Substitutions in a nanobody against a NUDIX domain protein

The target is a NUDIX domain-containing protein from Actinomycetes, with this sequence: MATPEYVLRLREKIGHDLLLLPGVCAVIVRENAGEREVLLVRRADNGQWTPVTGIADPGEDADTAAVRETLEETGVRIEVDRVTWIETLEPQTYANGDRCQFFDTCLLAHPVGGEARVGDEESTEVRWFPVSALPPMKARFERKVAHALSGDPRVLIGADGR

The binder is a 120-residue nanobody, which starts as: EVQLVESGGGLVKPGGSLRLSCAASGFSIDDYSLAWFRQAPGKEREFVSAIGFVGFSEYADSVKGRFTISRDNAKNSLYLQMNSLRAEDTAVYYCAARDADDDSPEYEYWGQGTLVTVSS

Here is the predicted structure of the unmutated complex.
Amino acid sequence: MATPEYVLRLREKIGHDLLLLPGVCAVIVRENAGEREVLLVRRADNGQWTPVTGIADPGEDADTAAVRETLEETGVRIEVDRVTWIETLEPQTYANGDRCQFFDTCLLAHPVGGEARVGDEESTEVRWFPVSALPPMKARFERKVAHALSGDPRVLIGADGR
Amino acid sequence: EVQLVESGGGLVKPGGSLRLSCAASGFSIDDYSLAWFRQAPGKEREFVSAIGFVGFSEYADSVKGRFTISRDNAKNSLYLQMNSLRAEDTAVYYCAARDADDDSPEYEYWGQGTLVTVSS
């Protein structure tokens, strides 16, 4: 995902210090020919499959951010169904020395229009995967995808999914 | 200290089956994504299969429907069941592990390999 303008402005003032940011993760599920499928993107920087992720802009709620990020990255329009998981991720340090930590909201959503395609340079591939053939992903994404698909109505909290 | 050790390779006729094992020591596979790669003589190492934390699995097109990857975290082991073997499956097979949350495309730990020969 592209770095939001407000984050760039903050970096001018705080340098590399730890910045807590509002992240979103969208597990986008459709029915196709009697099978559920999940929309995933393949990251250009590491070749890994992920759900659509992004950073909320000032004034955005998590669902608005998920809709915007999904449209920008994949061309798919979505409606958000519910929050599924809230977690503060482990801090990370980017190659330029910037330190970030995300307060991340994971959402279940469904498509309402558009055709899946690579929408920007951050991904090399965008694809619908049948749930029977989901690729391996980072553990936190696998857990979020599995929970969203499970039908469990709970909103889970933290890395341990309490 | 950290090791991945493959076993179960050998000579098998076309159409036959083998089960490869990869035992991890010095670390727990619980928090790792695991994979099999193979390298035939004179060729580049190629991806065979991978399995994630909750068991989501990916296969190279050349092995889909014939090979099955699995993991047993209690035994700290990774497996590859290989069925309907063909001459082109002849290679040294390597298991590999990477931290399940690592952004790097590279695998952190590699085994030394086990040879599979498919020959009449």

The site on the target includes a loop from A133 to K138, the helical residues A139, E142, R143, V145 and A146, and, from an earlier part of the chain, loop residue N46 and strand residue Q48. Numbering is sequential along each chain and follows no antibody scheme. All structures and binding changes here are computed, and none has been checked by measurement. Each design is made from, and compared with, the best so far, called the working design.

1. What does F56N, in CDR2, do to the interaction with the target? It is predicted to loosen it greatly. The binder's F56 lies against target residues L134, M137, E142, V145 and A146, spanning loop and helix. With asparagine, the nanobody cannot be placed reliably on the target. A small polar amide is probably a poor substitute for a ring on this largely nonpolar surface, and the starting design stays.

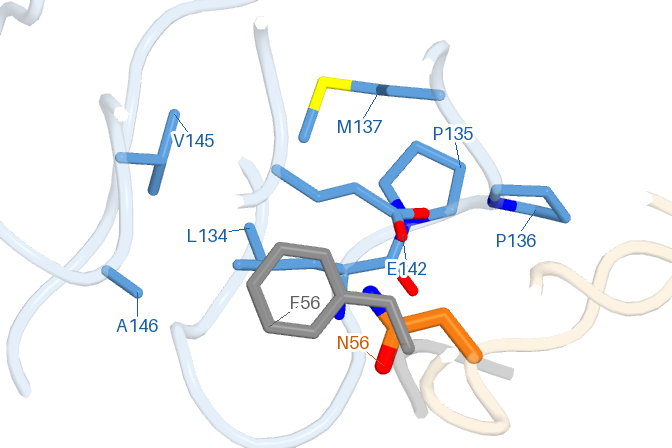
F56N is shown with the old side chain gray, the new one orange, and target residues, including L134, M137, E142 and V145, blue. Each close-up shows one of several predicted models, with close polar atoms joined by dashes; a bond that most other predictions lack is treated as absent in the text.

2. Does D31N + D102S, in CDR1 and CDR3, do anything to binding at all? Yes, it is predicted to strengthen it. Binder position 31 has no lasting contact before or after, and S102 keeps the backbone hydrogen bond that D102 makes to target Q48. The binder's D101 gains hydrogen bonds to the backbone of target A139 and R140. Shedding negative charge may help the acidic CDR3 settle, though neither substitution can be credited alone. Both enter the working design.

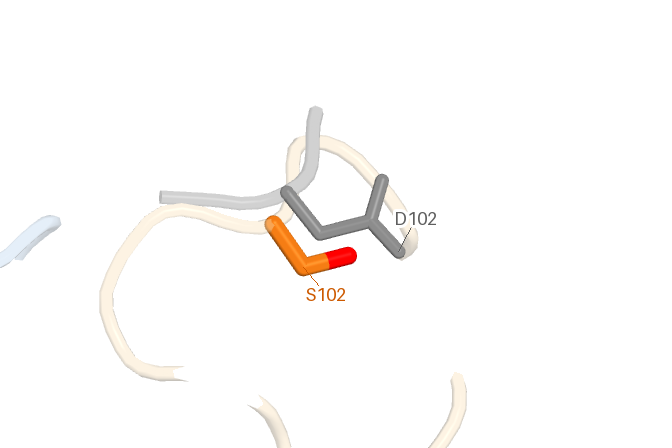
D102S is shown in close-up, with no target residue near enough to be drawn.

3. Does A50Y, in CDR2, give the target a stronger partner than the working design? No, a far weaker one is predicted. The binder's A50 only grazes target P136, and with tyrosine no dependable bound arrangement emerges. A light contact need not mean spare room, and the large ring may crowd the target's loop. Alanine stays.

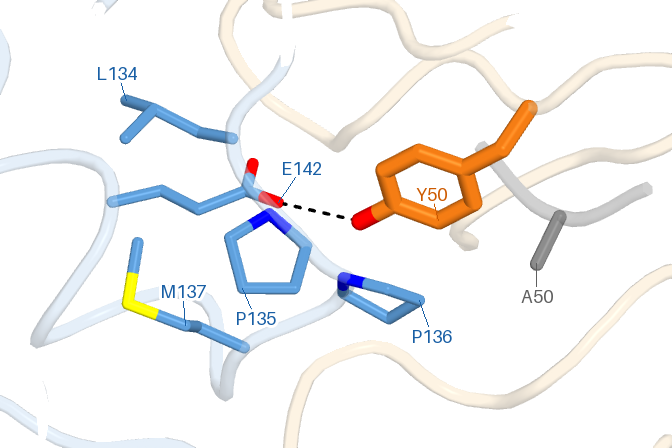
A50Y is shown beside target L134, P135, P136, M137 and E142.

4. With G52Y, in CDR2, is binding increased, decreased or unchanged? Greatly decreased, by prediction. The binder's G52 sits just within reach of target P136 and E142, whereas the tyrosine variant has no trustworthy placement. Glycine may allow a close approach, or a backbone shape, that tyrosine cannot, and it is kept.

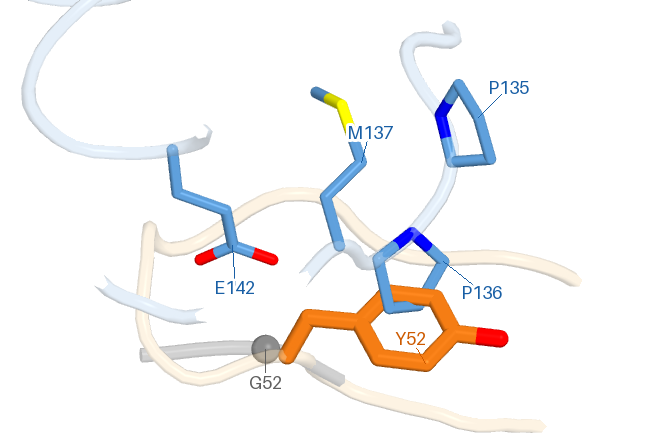
G52Y is laid onto the earlier design's pose, near target P135, P136, M137 and E142.

5. What does E58A, in CDR2, do to the interaction? Nothing notable; the modelled interaction holds. Alanine rests on target P136 as glutamate does, which suggests that this contact needs no charge. The binder's D101 loses its hydrogen bonds to the backbone of target A139 and R140, at no evident net cost. The working design keeps E58.

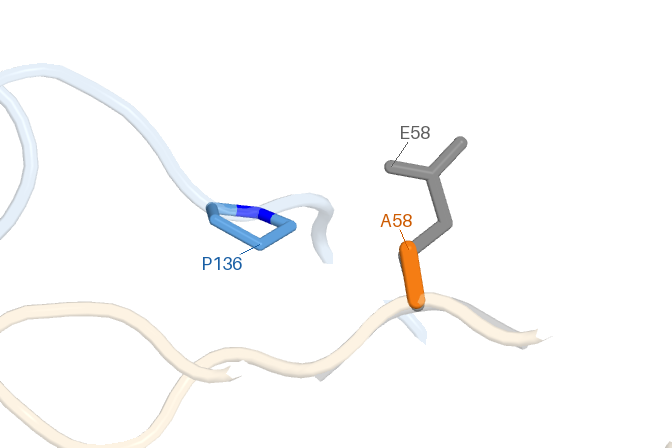
E58A is shown next to target P136.

6. Does A50I make any difference to binding? Yes, it is expected to weaken it. Isoleucine presses against target P136, which alanine only brushes. Elsewhere, however, binder F56 loses contact with target A146, and binder D103 loses its backbone hydrogen bond to target N46. The extra bulk seems to buy a local contact by disturbing the wider fit, so it is left out.

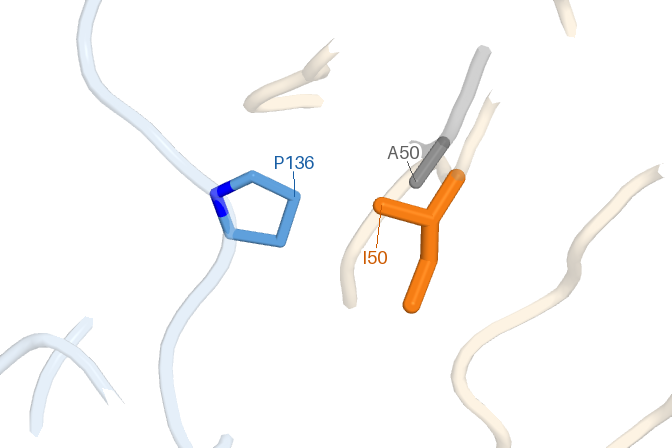
A50I is shown with target P136.

7. Does G52N + F56W, both in CDR2, offer the target a stronger partner? No, the computed partner is far weaker. Binder G52 lightly touches target P136 and E142, and F56 covers the patch around target L134 and M137, but the variant's position on the target is too uncertain to read contacts from. Asparagine may crowd a tight spot, tryptophan may be too large, or both. Neither is carried forward.

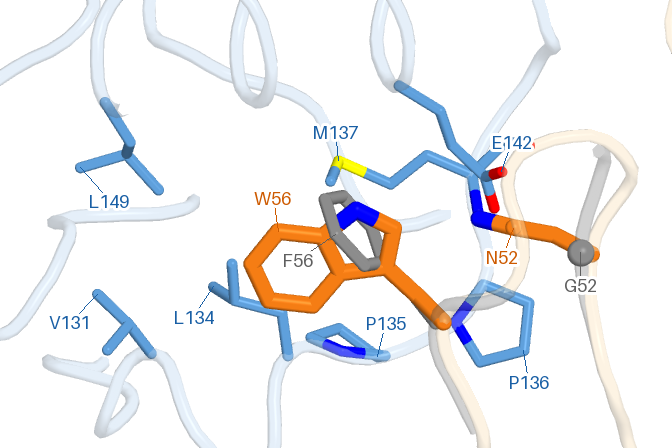
G52N + F56W is laid onto the earlier design's pose, among target residues including L134, P136, M137, E142 and L149.

8. Is binding increased, decreased or unchanged by F53V, in CDR2? Increased, according to the prediction. Phenylalanine lies against target A139 and R143, while valine lies against A139 and E142 and keeps the backbone hydrogen bond to E142. The binder's N31 now hydrogen-bonds to target R143, although binder D103 loses its backbone bond to target N46. The smaller side chain may fit the helix better and leave the arginine open to a polar partner. V53 joins the working design.

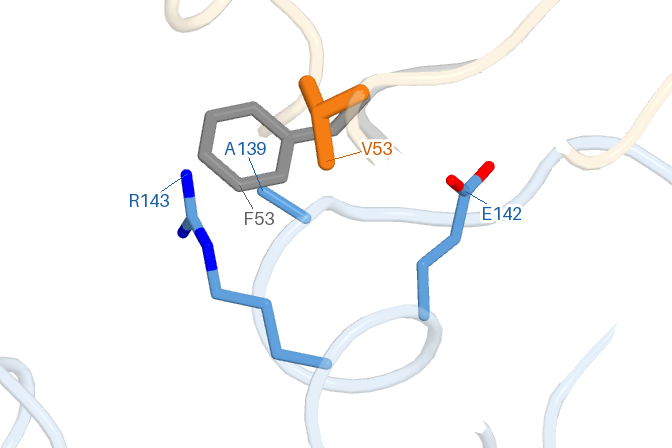
F53V is shown against target A139, E142 and R143.

9. How does P105L, in CDR3, affect the interaction? Hardly at all; it is predicted to hold. Proline has no consistent target contact here, and leucine reaches target Q48, but binder D103 loses a hydrogen bond to target N46. The gain and loss may offset each other, or both may matter little. Proline is retained.

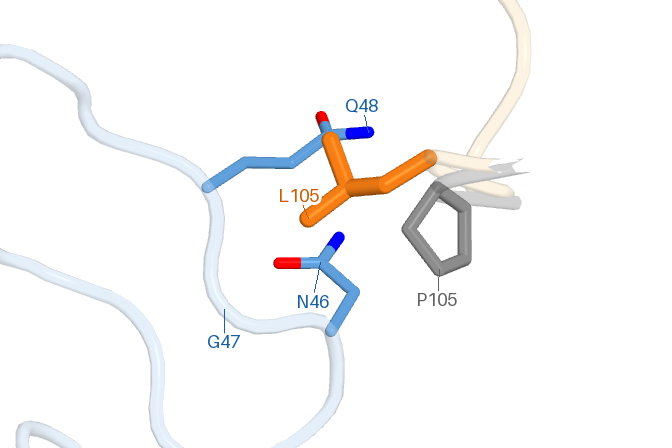
P105L is shown near target N46, G47 and Q48.

10. Does N31M + F56N, in CDR1 and CDR2, do anything to binding? Yes, it sharply weakens predicted binding. Methionine gives up the hydrogen bond from binder N31 to target R143. The binder's N56 touches target L134 and P135 and hydrogen-bonds to the P135 backbone, but lacks the ring's contacts with target M137, E142 and V145. Binder V53 and V54 also lose packing against the helix. New salt bridges, from binder E58 to target R42 and binder D103 to target R43, do not compensate. Design 1 suggests that F56N could explain the drop, leaving the share of N31M unknown. Both are set aside.

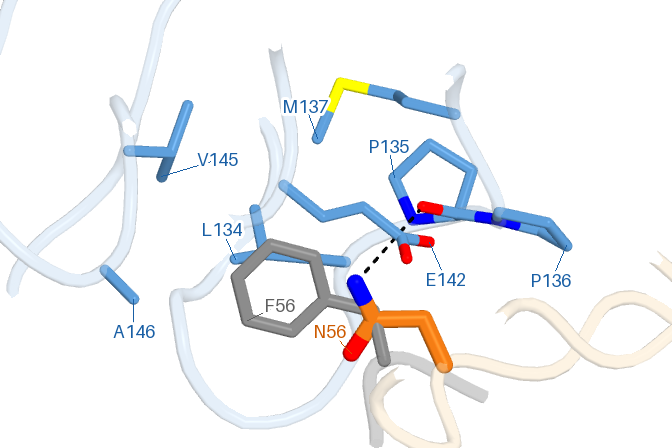
F56N is shown among target residues including L134, P135, M137, E142 and V145.

11. Would F56Y + D103N, in CDR2 and CDR3, give the target a stronger partner? No, an equivalent one is predicted. Tyrosine preserves the ring's contacts with target L134, M137, E142 and V145. At binder position 103, asparagine still hydrogen-bonds to target N46, trades the salt bridge with target K138 for a hydrogen bond, and loses the backbone bond to target Q48. These conservative substitutions appear tolerable, at least together, but neither is adopted.

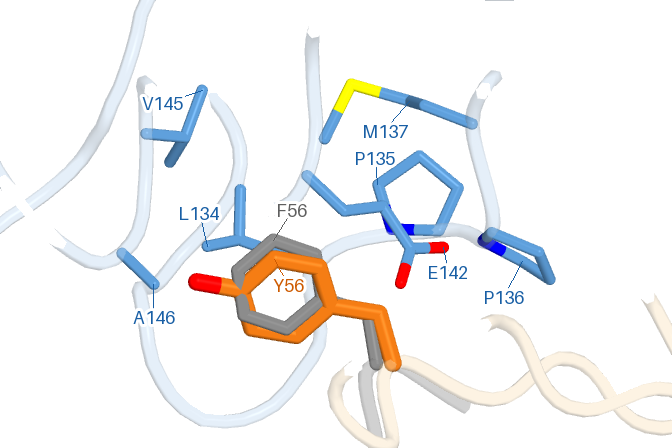
F56Y is shown among target residues including L134, M137, E142 and V145.

12. Does A50F leave binding increased, decreased or unchanged? Decreased, in the model. Phenylalanine makes fuller contact with target P136 than alanine does, but binder V53 comes away from target E142, and binder S102 loses its backbone hydrogen bond to target Q48. Tyrosine, isoleucine and phenylalanine all fare worse than alanine, which points to limited space. A50 remains.

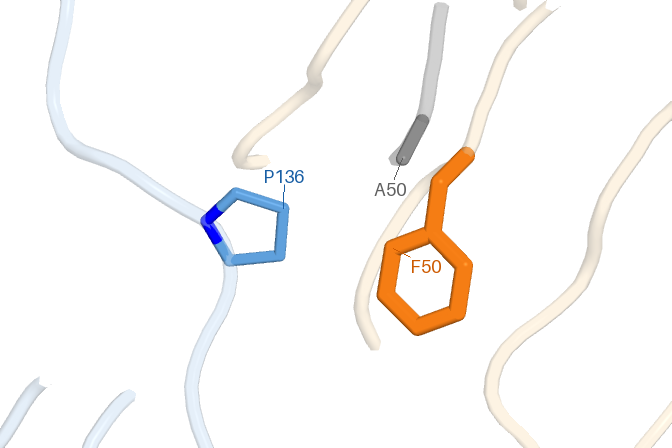
A50F is shown beside target P136.

13. What does S33I, in CDR1, do to the interaction? It is predicted to tighten it. Serine has no stable contact, whereas isoleucine just reaches target P136 and M137. Hydrogen bonds from binder D101 to the target's A139 backbone and from binder D103 to target N46 disappear. A nonpolar side chain may suit the proline and methionine, though such light contact does not fully explain the gain. I33 becomes part of the working design.

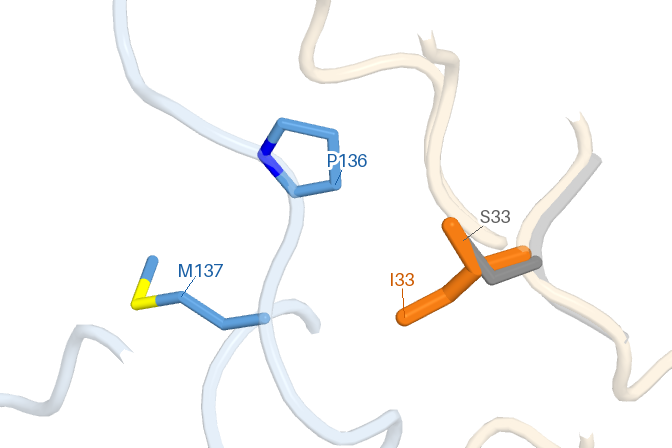
S33I is shown with target P136 and M137.

14. Does V54G, in CDR2, change binding at all? Yes, it is expected to weaken it severely. Glycine keeps the backbone hydrogen bond to target E142 but loses valine's packing against E142 and R143. Other contacts go too: binder N31 with target R143, binder V53's packing with target E142, and binder F56 with target A146. Valine probably both covers the nonpolar stems of the charged target residues and steadies CDR2, and it stays.

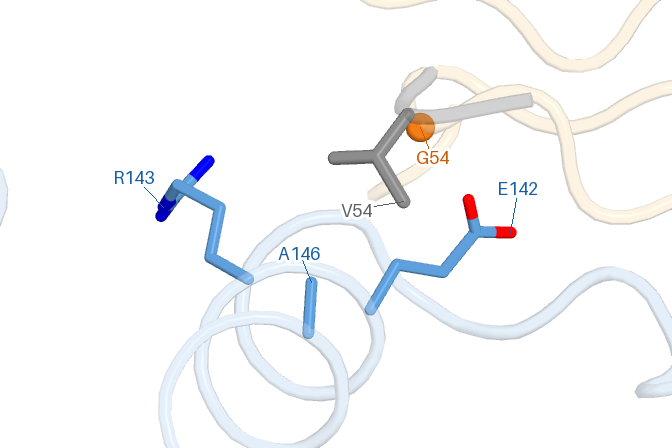
V54G is shown beside target E142, R143 and A146.

15. Does S57I, in CDR2, make a stronger partner than the working design? No, the prediction is an equivalent one. Either residue hydrogen-bonds to target L134 backbone to backbone, which may be why the side chain matters little. Binder N31 loses its bond to target R143, and binder V53 its packing against target E142, without a clear penalty. Serine is kept.

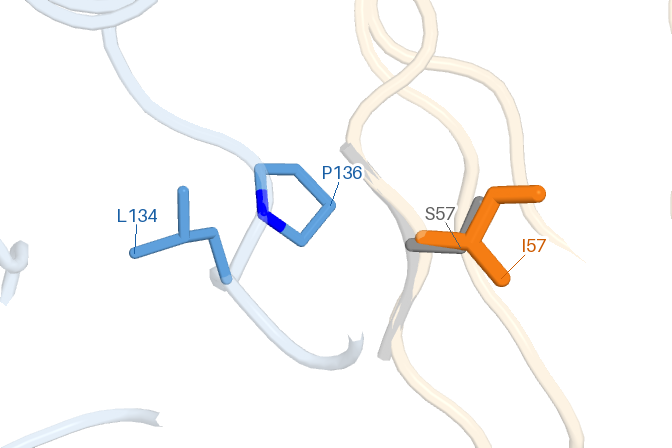
S57I is shown near target L134 and P136.

16. Should binding with D101M, in CDR3, count as increased, decreased or unchanged? Essentially unchanged, as computed. Aspartate skims target K138 and A139, and methionine does likewise while also brushing target R143. Binder D103 gains a salt bridge with target R43, to no evident benefit. The charge at binder position 101 seems dispensable in this setting, but the working design stays as it is.

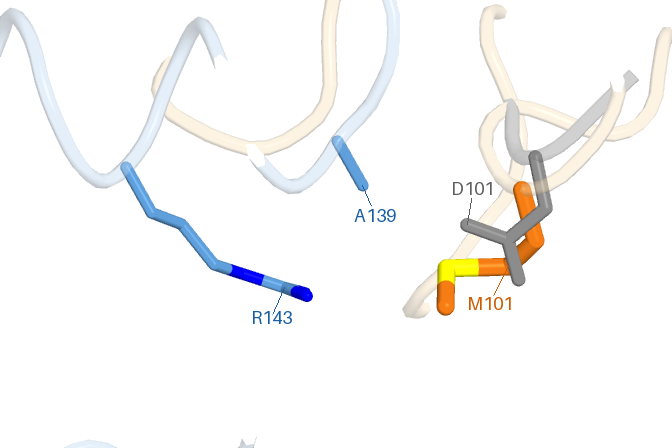
D101M is shown with target A139 and R143.

17. What happens to the interaction with P105A? Nothing notable; it is expected to hold. In this working design, proline only grazes target N46 and Q48, and alanine does the same. Together with the neutral result for leucine, this suggests a tolerant position at the rim of the interface. The substitution is not taken up.

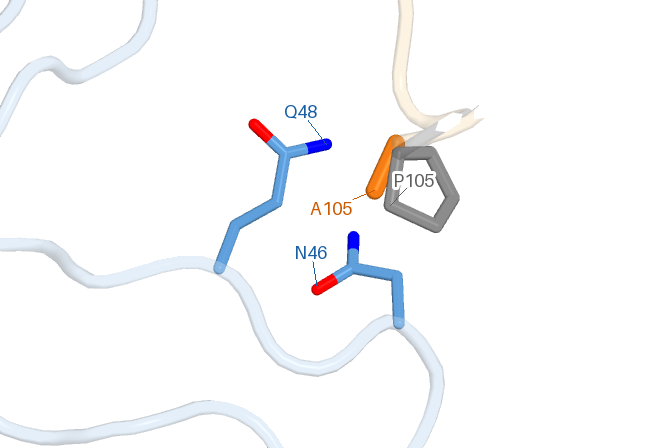
P105A is shown beside target N46 and Q48.

18. Does G52K do anything to binding? Yes, it is predicted to weaken it greatly. Glycine fits close by target P136 and E142, but with lysine no reliable complex is obtained. A flexible charged chain fares as poorly as an aromatic ring, so the likely cause is a lack of room or a need for glycine's backbone freedom. G52 stays.

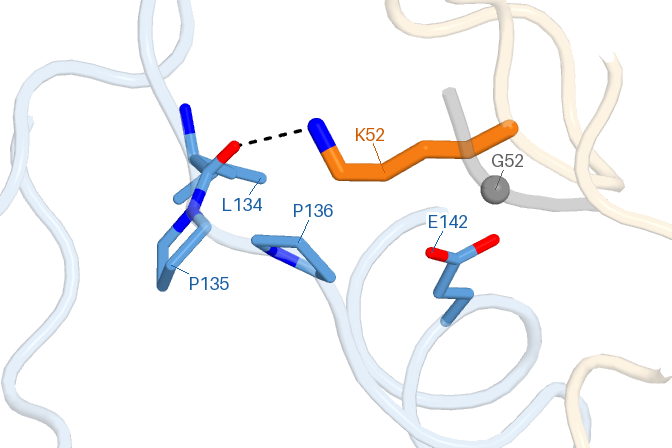
G52K is shown near target L134, P135, P136 and E142.

The best of the series is design 13, which carries D31N + S33I + F53V + D102S. It is predicted to bind far better than the start, and its interface is modelled with confidence. Its sequence is: EVQLVESGGGLVKPGGSLRLSCAASGFSIDNYILAWFRQAPGKEREFVSAIGVVGFSEYADSVKGRFTISRDNAKNSLYLQMNSLRAEDTAVYYCAARDADSDSPEYEYWGQGTLVTVSS

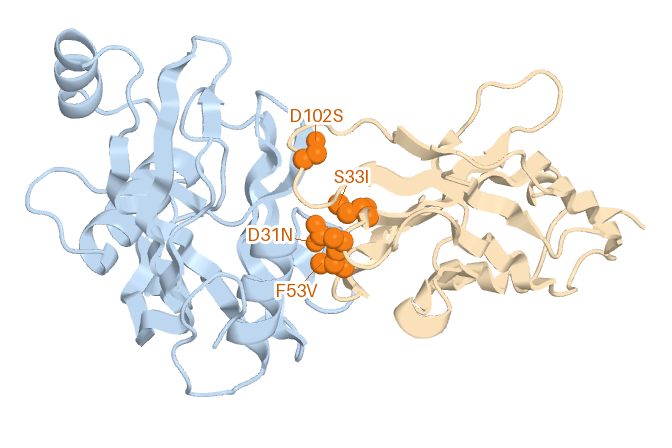
The whole final complex is shown with the target pale blue, the binder pale orange, and the side chains of D31N + S33I + F53V + D102S as orange spheres.

What, then, does this target want from a binder? The predictions favor an interface carried mainly by CDR2. Binder position 56 calls for an aromatic ring over target L134, M137, E142, V145 and A146: phenylalanine, or apparently tyrosine. Against the helix, valine does better than phenylalanine at binder position 53 and much better than glycine at 54. Backbone hydrogen bonds tie both valines to target E142, binder S57 to target L134, and binder A100 to target A139.

Around that core, the predictions favor isoleucine over serine at binder position 33, near target P136 and M137, and the uncharged pair N31 and S102 over the original aspartates. Binder D103 forms a salt bridge with target K138, although asparagine is tolerated alongside F56Y. Binder positions 57, 58, 101 and 105 accept the substitutions tried without clear gain or loss. What the predictions warn against in the binder is a small polar residue at 56, removal of the side chain at 54, and added bulk at A50 or G52, where the target's P136 lies close and small residues do best.